The target is a KTSC domain-containing protein from Bacillaceae.

Target sequence: METVELNHGKLSYIEYDETNRHLHVHFKNGEYVIYYEVYKLDYVGFLSTKNYTEFFEERIEPRYPSRTIS

Starting antibody Fv, numbered sequentially along each chain: VH: EVQLVQSGAEVKKPGASVKVSCKASGYGFTRRYFHWVRQAPGQGLEWIGGINLRLDSTKYRQKFQGRVTMTADTSTSTVYMELSSLRSEDTAVYYCAREVRYERNGFSVNLIAVWGQGTLVTVSS VL: DVQVTQSPSSLSASVGDRVTITCRSSQSVPPRNDRNKLSWYLHKPGKAPQLLIYEISNRLSGVPDRFSGSGSGTDFTLTISSLQPEDFATYYCMQSYGRIATFGQGTKVEIK

Co-folded model of the target and the binder:
Amino acid sequence: METVELNHGKLSYIEYDETNRHLHVHFKNGEYVIYYEVYKLDYVGFLSTKNYTEFFEERIEPRYPSRTIS
Amino acid sequence: EVQLVQSGAEVKKPGASVKVSCKASGYGFTRRYFHWVRQAPGQGLEWIGGINLRLDSTKYRQKFQGRVTMTADTSTSTVYMELSSLRSEDTAVYYCAREVRYERNGFSVNLIAVWGQGTLVTVSS
Amino acid sequence: DVQVTQSPSSLSASVGDRVTITCRSSQSVPPRNDRNKLSWYLHKPGKAPQLLIYEISNRLSGVPDRFSGSGSGTDFTLTISSLQPEDFATYYCMQSYGRIATFGQGTKVEIK
């Protein structure tokens, strides 16, 4: 599971567990959320976007079930 | 219980602006997503836009882009919608609504489920 | 933007009738295990809209089981199996994508 630094808007870094399809999202304020059932195509799209915050808000946050860890 | 309480009815002339407030009770204001929806007389519900307090971002329906501004005041737990350059067809009841985290099988999903009482805005010459 | 069309625009029915309302979206809702953001709302004059069904077919807690939702792709249906006096209202489907919400034009269910 590789750490990818976003450092954009409120987003700090992400990690994608491809085997389990978990997207770990770390916010700059220390909030940590796991999104479940995230398709790899969406993760690849996330890495490729010109606007991380916009992609997250449109394709990840509203679409996938989640759990706030901290 | 979460409640959304909106400001009172407004009467405006064409060309003016209106700013409707929506005060939220309950916890977690700064991590919530609020929507604004209106209903003109004899018409259906129309989504205007929303404000994502977690991400500090806004989204607006294209037809309102340039005329609508959504803001929030964390100290009073209040979201606002300002609509400018008013026309008679902007006469409507304006609702604020909040996304609610709904728990299902250990996961949470976001649903637009809590609504304010509505604010009538009348635009007439 | 996504366009959402409901049918019929209005209908008249009696208590006990089975009522079916359809909703068509201009953009396909993803067909797999993706979270489908198609919802159904009930709206009465002078009251706030009320969420009934989310993700096509899931009833919100407290919603009577006479309400059911189904569909896939671009075509969706709300069914009320036995209409009750409190069910006379306007019903809206709503599709959300990327936090942009689009309501259908509504279906008014009137007492015959």

All structures and binding outcomes here are computed predictions, not laboratory measurements.

## Mutant 1: CDR-H2 and H3

VH Leu55 rests against target Thr53, Phe56 and Glu57, while VH Asn110 grazes target Glu61. What's the verdict on VH Leu55His with Asn110Met?

Prediction: Unfavourable, with much weaker binding.

No reliable pose emerges. Histidine may be too polar for leucine's patch, but either substitution could be responsible. The starting design remains the incumbent, the best so far and the parent of the next mutant.

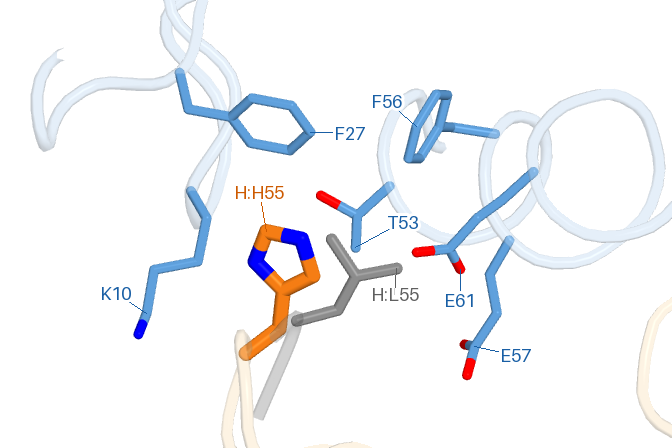
VH Leu55His overlaid on the earlier pose near target Phe56, with the old side chain gray, the new orange and target residues blue. Throughout, dashed lines are the polar contacts of just the one model drawn; some don't hold up in repeat predictions, and the text doesn't count them.

## Mutant 2: CDR-H2

VH Arg54 lies against target Phe27, salt-bridges Glu31 and Glu61, and hydrogen-bonds to Tyr35. Which way does affinity move with VH Arg54Glu?

Prediction: Sharply downward.

The complex cannot be modelled confidently. The likely cause is repulsion between the new carboxylate and the two target glutamates.

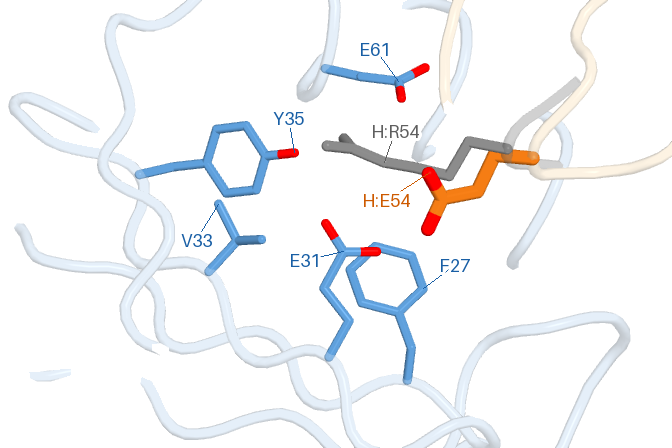
VH Arg54Glu overlaid on the earlier pose near target Glu31 and Glu61.

## Mutant 3: CDR-H1, H2 and L1

VH Tyr33 brushes target Glu57, VH Leu55 covers the target's Phe56 patch, and VL Lys37 hydrogen-bonds to target Pro62's backbone. What happens with VH Tyr33Lys, VH Leu55Tyr and VL Lys37Phe?

Prediction: Binding decreases greatly.

There is no dependable pose to inspect. Tyrosine may crowd the patch, and phenylalanine cannot donate lysine's hydrogen bond, but the three effects are inseparable.

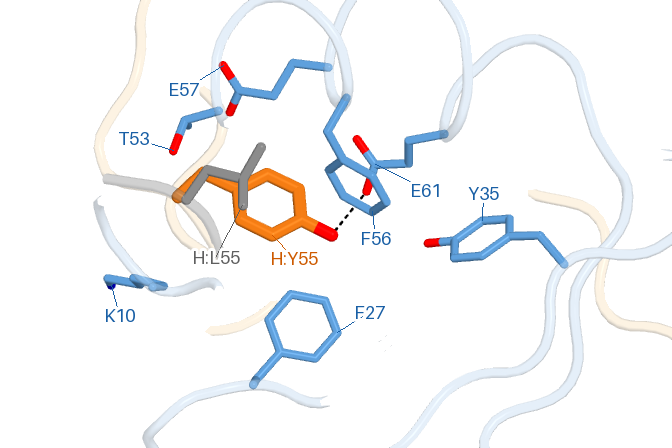
VH Leu55Tyr with target Thr53, Phe56 and Glu57.

## Mutant 4: CDR-L1

VL Asn33 has no stable contact, while VL Asp34 salt-bridges target Arg63. What's the verdict on VL Asn33Leu with Asp34Arg?

Prediction: Unfavourable, with weaker binding.

The leucine only skims target Arg63, and the new arginine finds no lasting partner. Losing the charge pair is the probable cost.

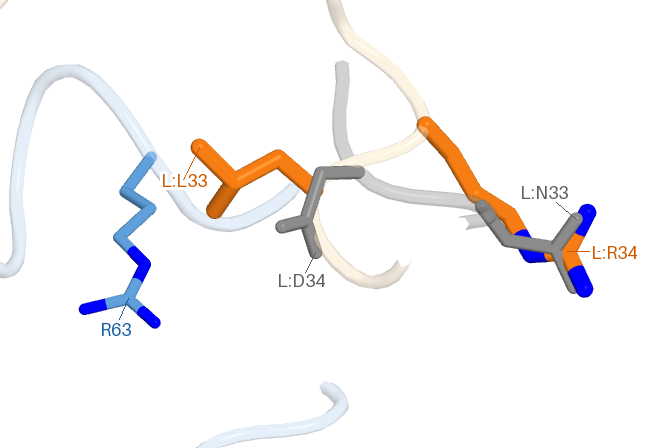
VL Asn33Leu and Asp34Arg near target Arg63, with the old binder overlaid on the new pose.

## Mutant 5: CDR-H2

VH Ser57 hydrogen-bonds to Glu57 on a target helix. Which way does affinity move with VH Ser57Thr?

Prediction: Upward.

Threonine keeps the same bond, so contacts alone don't explain the gain. Its branched side chain may hold the hydroxyl steadier. This mutant becomes the incumbent.

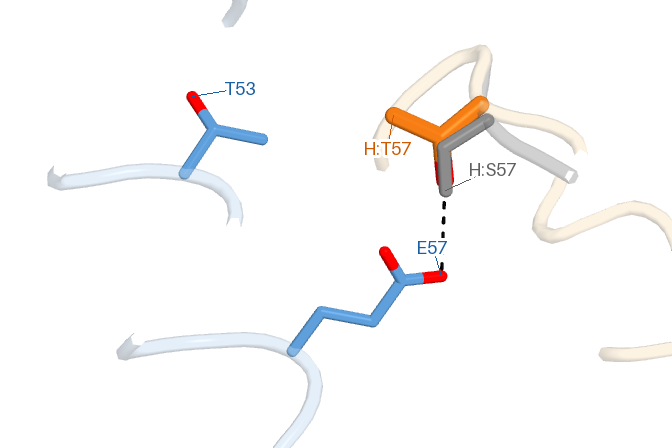
VH Ser57Thr with target Thr53 and Glu57.

## Mutant 6: CDR-L1

In this incumbent, VL Asn33 touches target Tyr39 and hydrogen-bonds to Arg63. Suppose we introduce VL Asn33Ser: what happens to binding?

Prediction: It stays about the same.

Serine lets those contacts go, suggesting they contribute little. The incumbent stands.

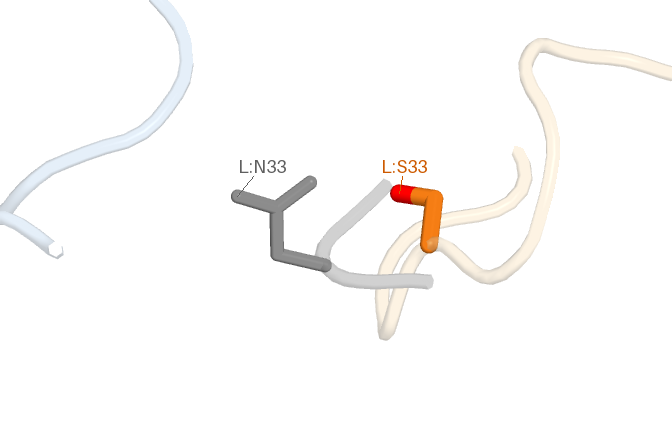
VL Asn33Ser, with the old binder overlaid on the new pose.

## Mutant 7: CDR-H2, H3 and L3

VH Asp56 grazes target Lys10, VH Ser108 skims target Pro65 and Ser66, and VL Gly98 brushes target Glu58. What's the verdict on VH Asp56Glu, VH Ser108Thr and VL Gly98Tyr?

Prediction: Favourable, as binding improves.

The glutamate salt-bridges target Lys10, the threonine hydrogen-bonds to the target backbone at Arg63 and Tyr64, and the tyrosine leans on target Glu58. VH Arg101 also gains bonds to the target backbone. Any of these could help, and all three substitutions carry forward.

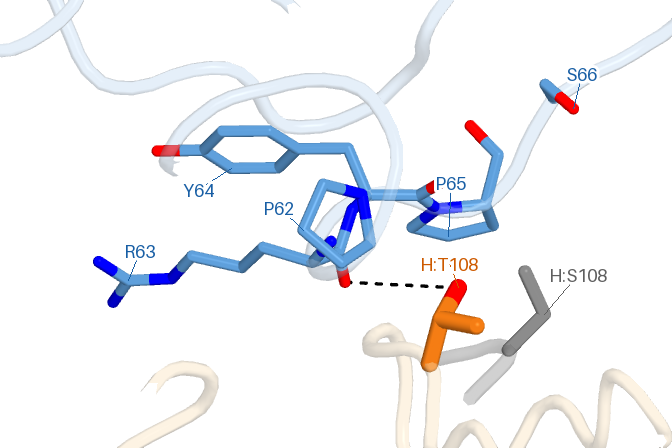
VH Ser108Thr with target Pro62, Arg63 and Tyr64.

## Mutant 8: CDR-L3

VL Arg99 salt-bridges target Glu61. Where does affinity go with VL Arg99Met?

Prediction: Steeply downward.

Methionine makes no lasting contact, and the pose shifts. It is long but uncharged, so the positive charge probably anchors this loop.

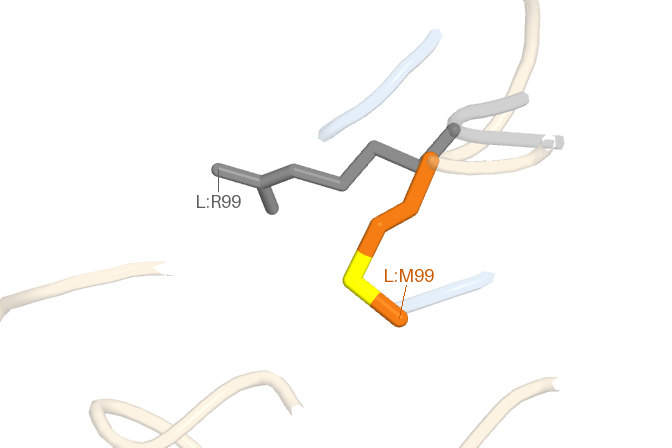
VL Arg99Met, with the old binder overlaid on the new pose.

## Mutant 9: CDR-H2 and L1

VH Arg54 engages target Phe27 and Glu31, VH Leu55 meets target Phe56 and Glu57, and VL Arg32 has no regular partner. What happens with VH Arg54Asn, VH Leu55Glu and VL Arg32Tyr?

Prediction: Binding drops a long way.

The antibody docks differently, with both VH positions disengaged. The tyrosine settles against target Tyr36 and Pro65 through Arg67, apparently too little to replace the CDR-H2 contacts.

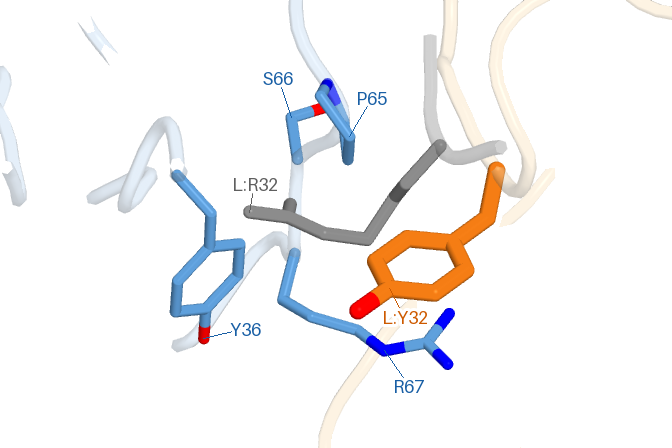
VL Arg32Tyr near target Tyr36 and Ser66, with the old binder overlaid on the new pose.

## Mutant 10: CDR-H2 and L1

VH Glu56 salt-bridges target Lys10, while VL Arg35 lies against target Glu58 and the like-charged Arg59. What's the verdict on VH Glu56Gln with VL Arg35Gln?

Prediction: Neutral, with binding essentially unchanged.

VH Gln56 hydrogen-bonds to target Lys10, and VL Gln35 touches target Pro62. Relieved repulsion may offset the lost bridge, or neither may matter much. The incumbent stays.

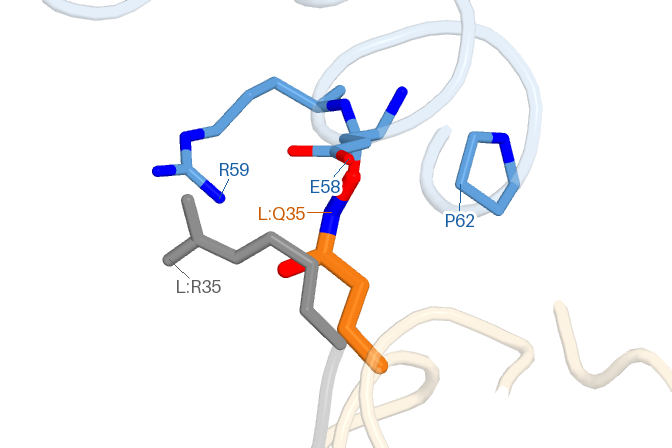
VL Arg35Gln with target Glu58, Arg59 and Pro62.

## Mutant 11: CDR-H2 and H3

VH Glu56 pairs with target Lys10, and VH Thr108 bonds to the target backbone at Arg63 and Tyr64. Which way does affinity move with VH Glu56Asp and Thr108Asp?

Prediction: Upward.

The pose shifts, and VH Asp108 lies along a target strand, pairing backbones with Ser66, hydrogen-bonding to Ser66 and Thr68, and touching Arg67. Those hydroxyls and the nearby positive charge plausibly suit a carboxylate. The restored VH Asp56 touches target Lys10 without a salt bridge. Neither substitution is tested alone, and both enter the incumbent.

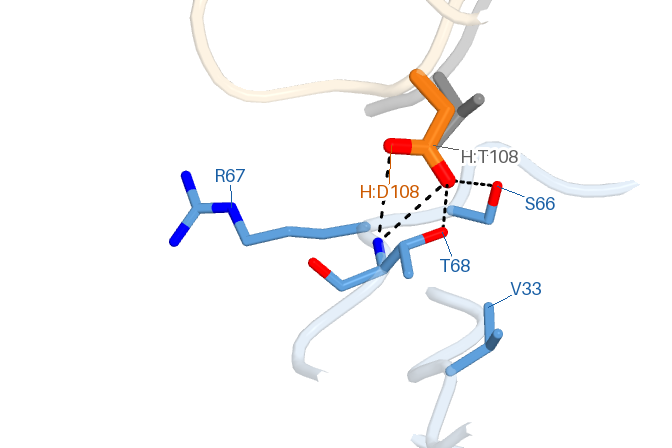
VH Thr108Asp near target Ser66, Arg67 and Thr68, with the old binder overlaid on the new pose.

## Mutant 12: CDR-H2 and L1

VH Arg54 bridges target Glu31 and Glu61, while VL Pro31 makes no consistent contact. What happens if we introduce VH Arg54Phe and VL Pro31Asp?

Prediction: Binding decreases sharply.

Phenylalanine preserves packing against target Phe27 and Glu31 but loses both bridges, and the aspartate finds no partner. Although salt bridges form elsewhere, bulk seems a poor replacement for charge at VH 54.

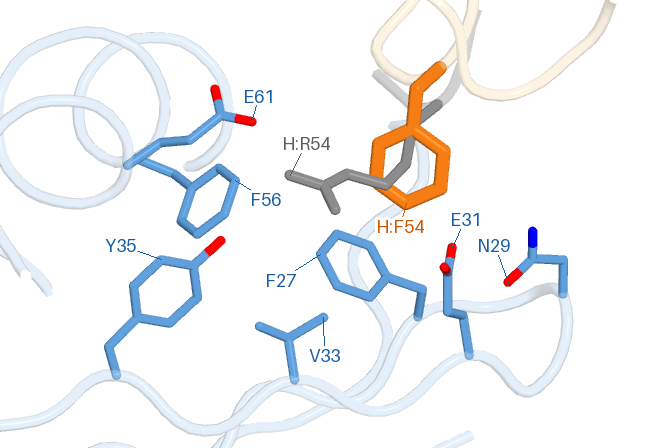
VH Arg54Phe with target Phe27, Glu31 and Glu61.

## Mutant 13: CDR-H2 and L3

VH Asp56 touches target Lys10, VH Thr57 hydrogen-bonds to target Glu57, and VL Arg99 pairs with target Glu61. What's the verdict on VH Asp56Leu, VH Thr57Ile and VL Arg99Lys?

Prediction: Unfavourable, with far weaker binding.

Leucine and isoleucine still touch the target, but the hydrogen bond and salt bridge disappear. Lysine may lack arginine's reach, though the blame could be shared.

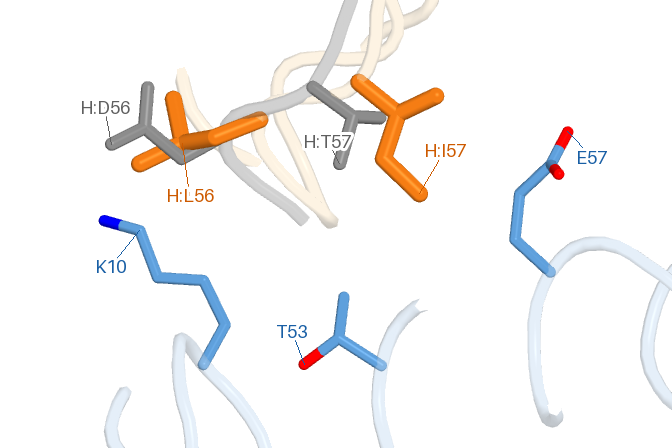
VH Asp56Leu and Thr57Ile with target Lys10, Thr53 and Glu57.

## Mutant 14: CDR-H3 and L3

VH Arg101 rests on target Thr68, and VL Tyr98 on target Pro62. Where does affinity go with VH Arg101Lys and VL Tyr98Val?

Prediction: Nowhere much.

Lysine hydrogen-bonds to target Thr68, and valine contacts target Glu58 and Pro62. Both seem adequate stand-ins, but neither is carried forward.

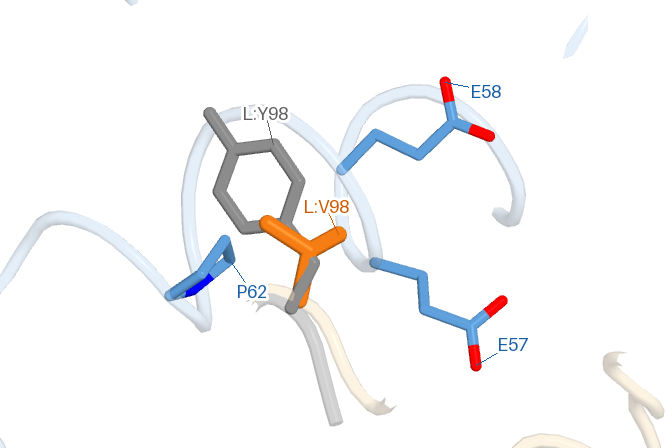
VL Tyr98Val with target Glu58 and Pro62.

## Mutant 15: CDR-H2, H3 and L1

VH Thr57 bonds to and presses against target Glu57, VH Arg101 meets target Thr68, and VL Arg32 grazes target Glu37. What happens with VH Thr57Asn, VH Arg101Ile and VL Arg32Tyr?

Prediction: Binding falls steeply.

Asparagine keeps only the hydrogen bond, isoleucine hardly reaches target Thr68, and tyrosine meets target Arg63. VH Asp108 also loses a bond to target Ser66. Looser contact with both helix and strand may be responsible.

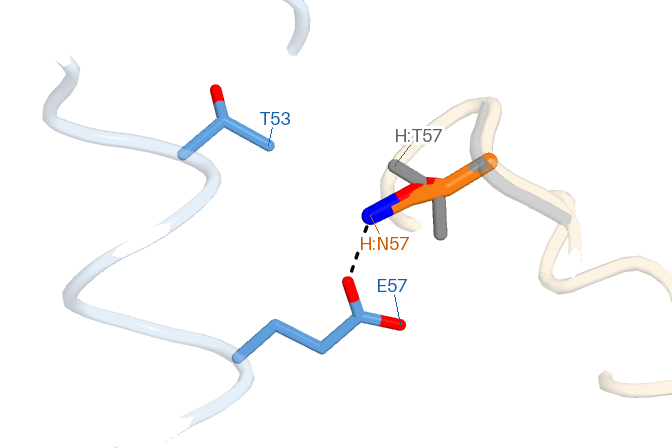
VH Thr57Asn with target Thr53 and Glu57.

## Mutant 16: CDR-H1 and H3

VH Arg31 leans on target Glu31, and VH Asp108 holds target Ser66 through Thr68. What's the verdict on VH Arg31Tyr with Asp108Ser?

Prediction: Unfavourable, with much weaker binding.

Tyrosine scarcely reaches target Glu31. The pose shifts, and serine bonds to the target backbone at Pro62 and Arg63. Leaving the strand probably hurts, though the tyrosine may contribute.

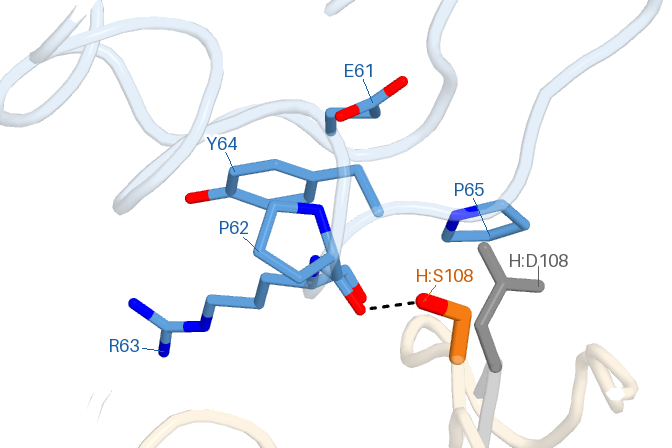
VH Asp108Ser near target Pro62 and Arg63, with the old binder overlaid on the new pose.

## What this target wants

The best design is mutant 11, predicted to bind far better than the start. It carries VH Ser57Thr, VH Ser108Asp and VL Gly98Tyr.

Final sequence: VH: EVQLVQSGAEVKKPGASVKVSCKASGYGFTRRYFHWVRQAPGQGLEWIGGINLRLDTTKYRQKFQGRVTMTADTSTSTVYMELSSLRSEDTAVYYCAREVRYERNGFDVNLIAVWGQGTLVTVSS VL: DVQVTQSPSSLSASVGDRVTITCRSSQSVPPRNDRNKLSWYLHKPGKAPQLLIYEISNRLSGVPDRFSGSGSGTDFTLTISSLQPEDFATYYCMQSYYRIATFGQGTKVEIK

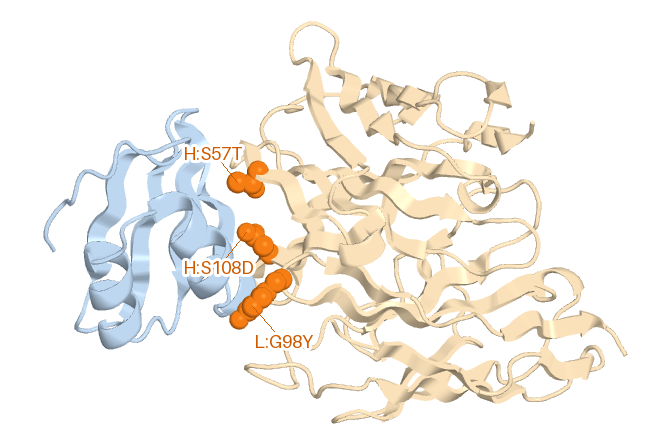
The final complex, with the target pale blue, the binder pale orange and side chains that differ from the start as orange spheres.

The predictions favour arginine at VH 54, facing target Glu31 and Glu61, and at VL 99, facing target Glu61. Along the target helix, they favour leucine at VH 55 against Phe56 and threonine at VH 57 bonded to Glu57. For the target strand at Ser66 to Thr68, they favour aspartate at VH 108. The evidence for VH 55 and 108 comes only from combined substitutions.

There appears to be room for serine at VL 33, valine at VL 98 and lysine at VH 101. The predictions argue against replacing either anchoring arginine and, less directly, against polar or aromatic side chains at VH 55 and changes that pull CDR-H3 off the strand.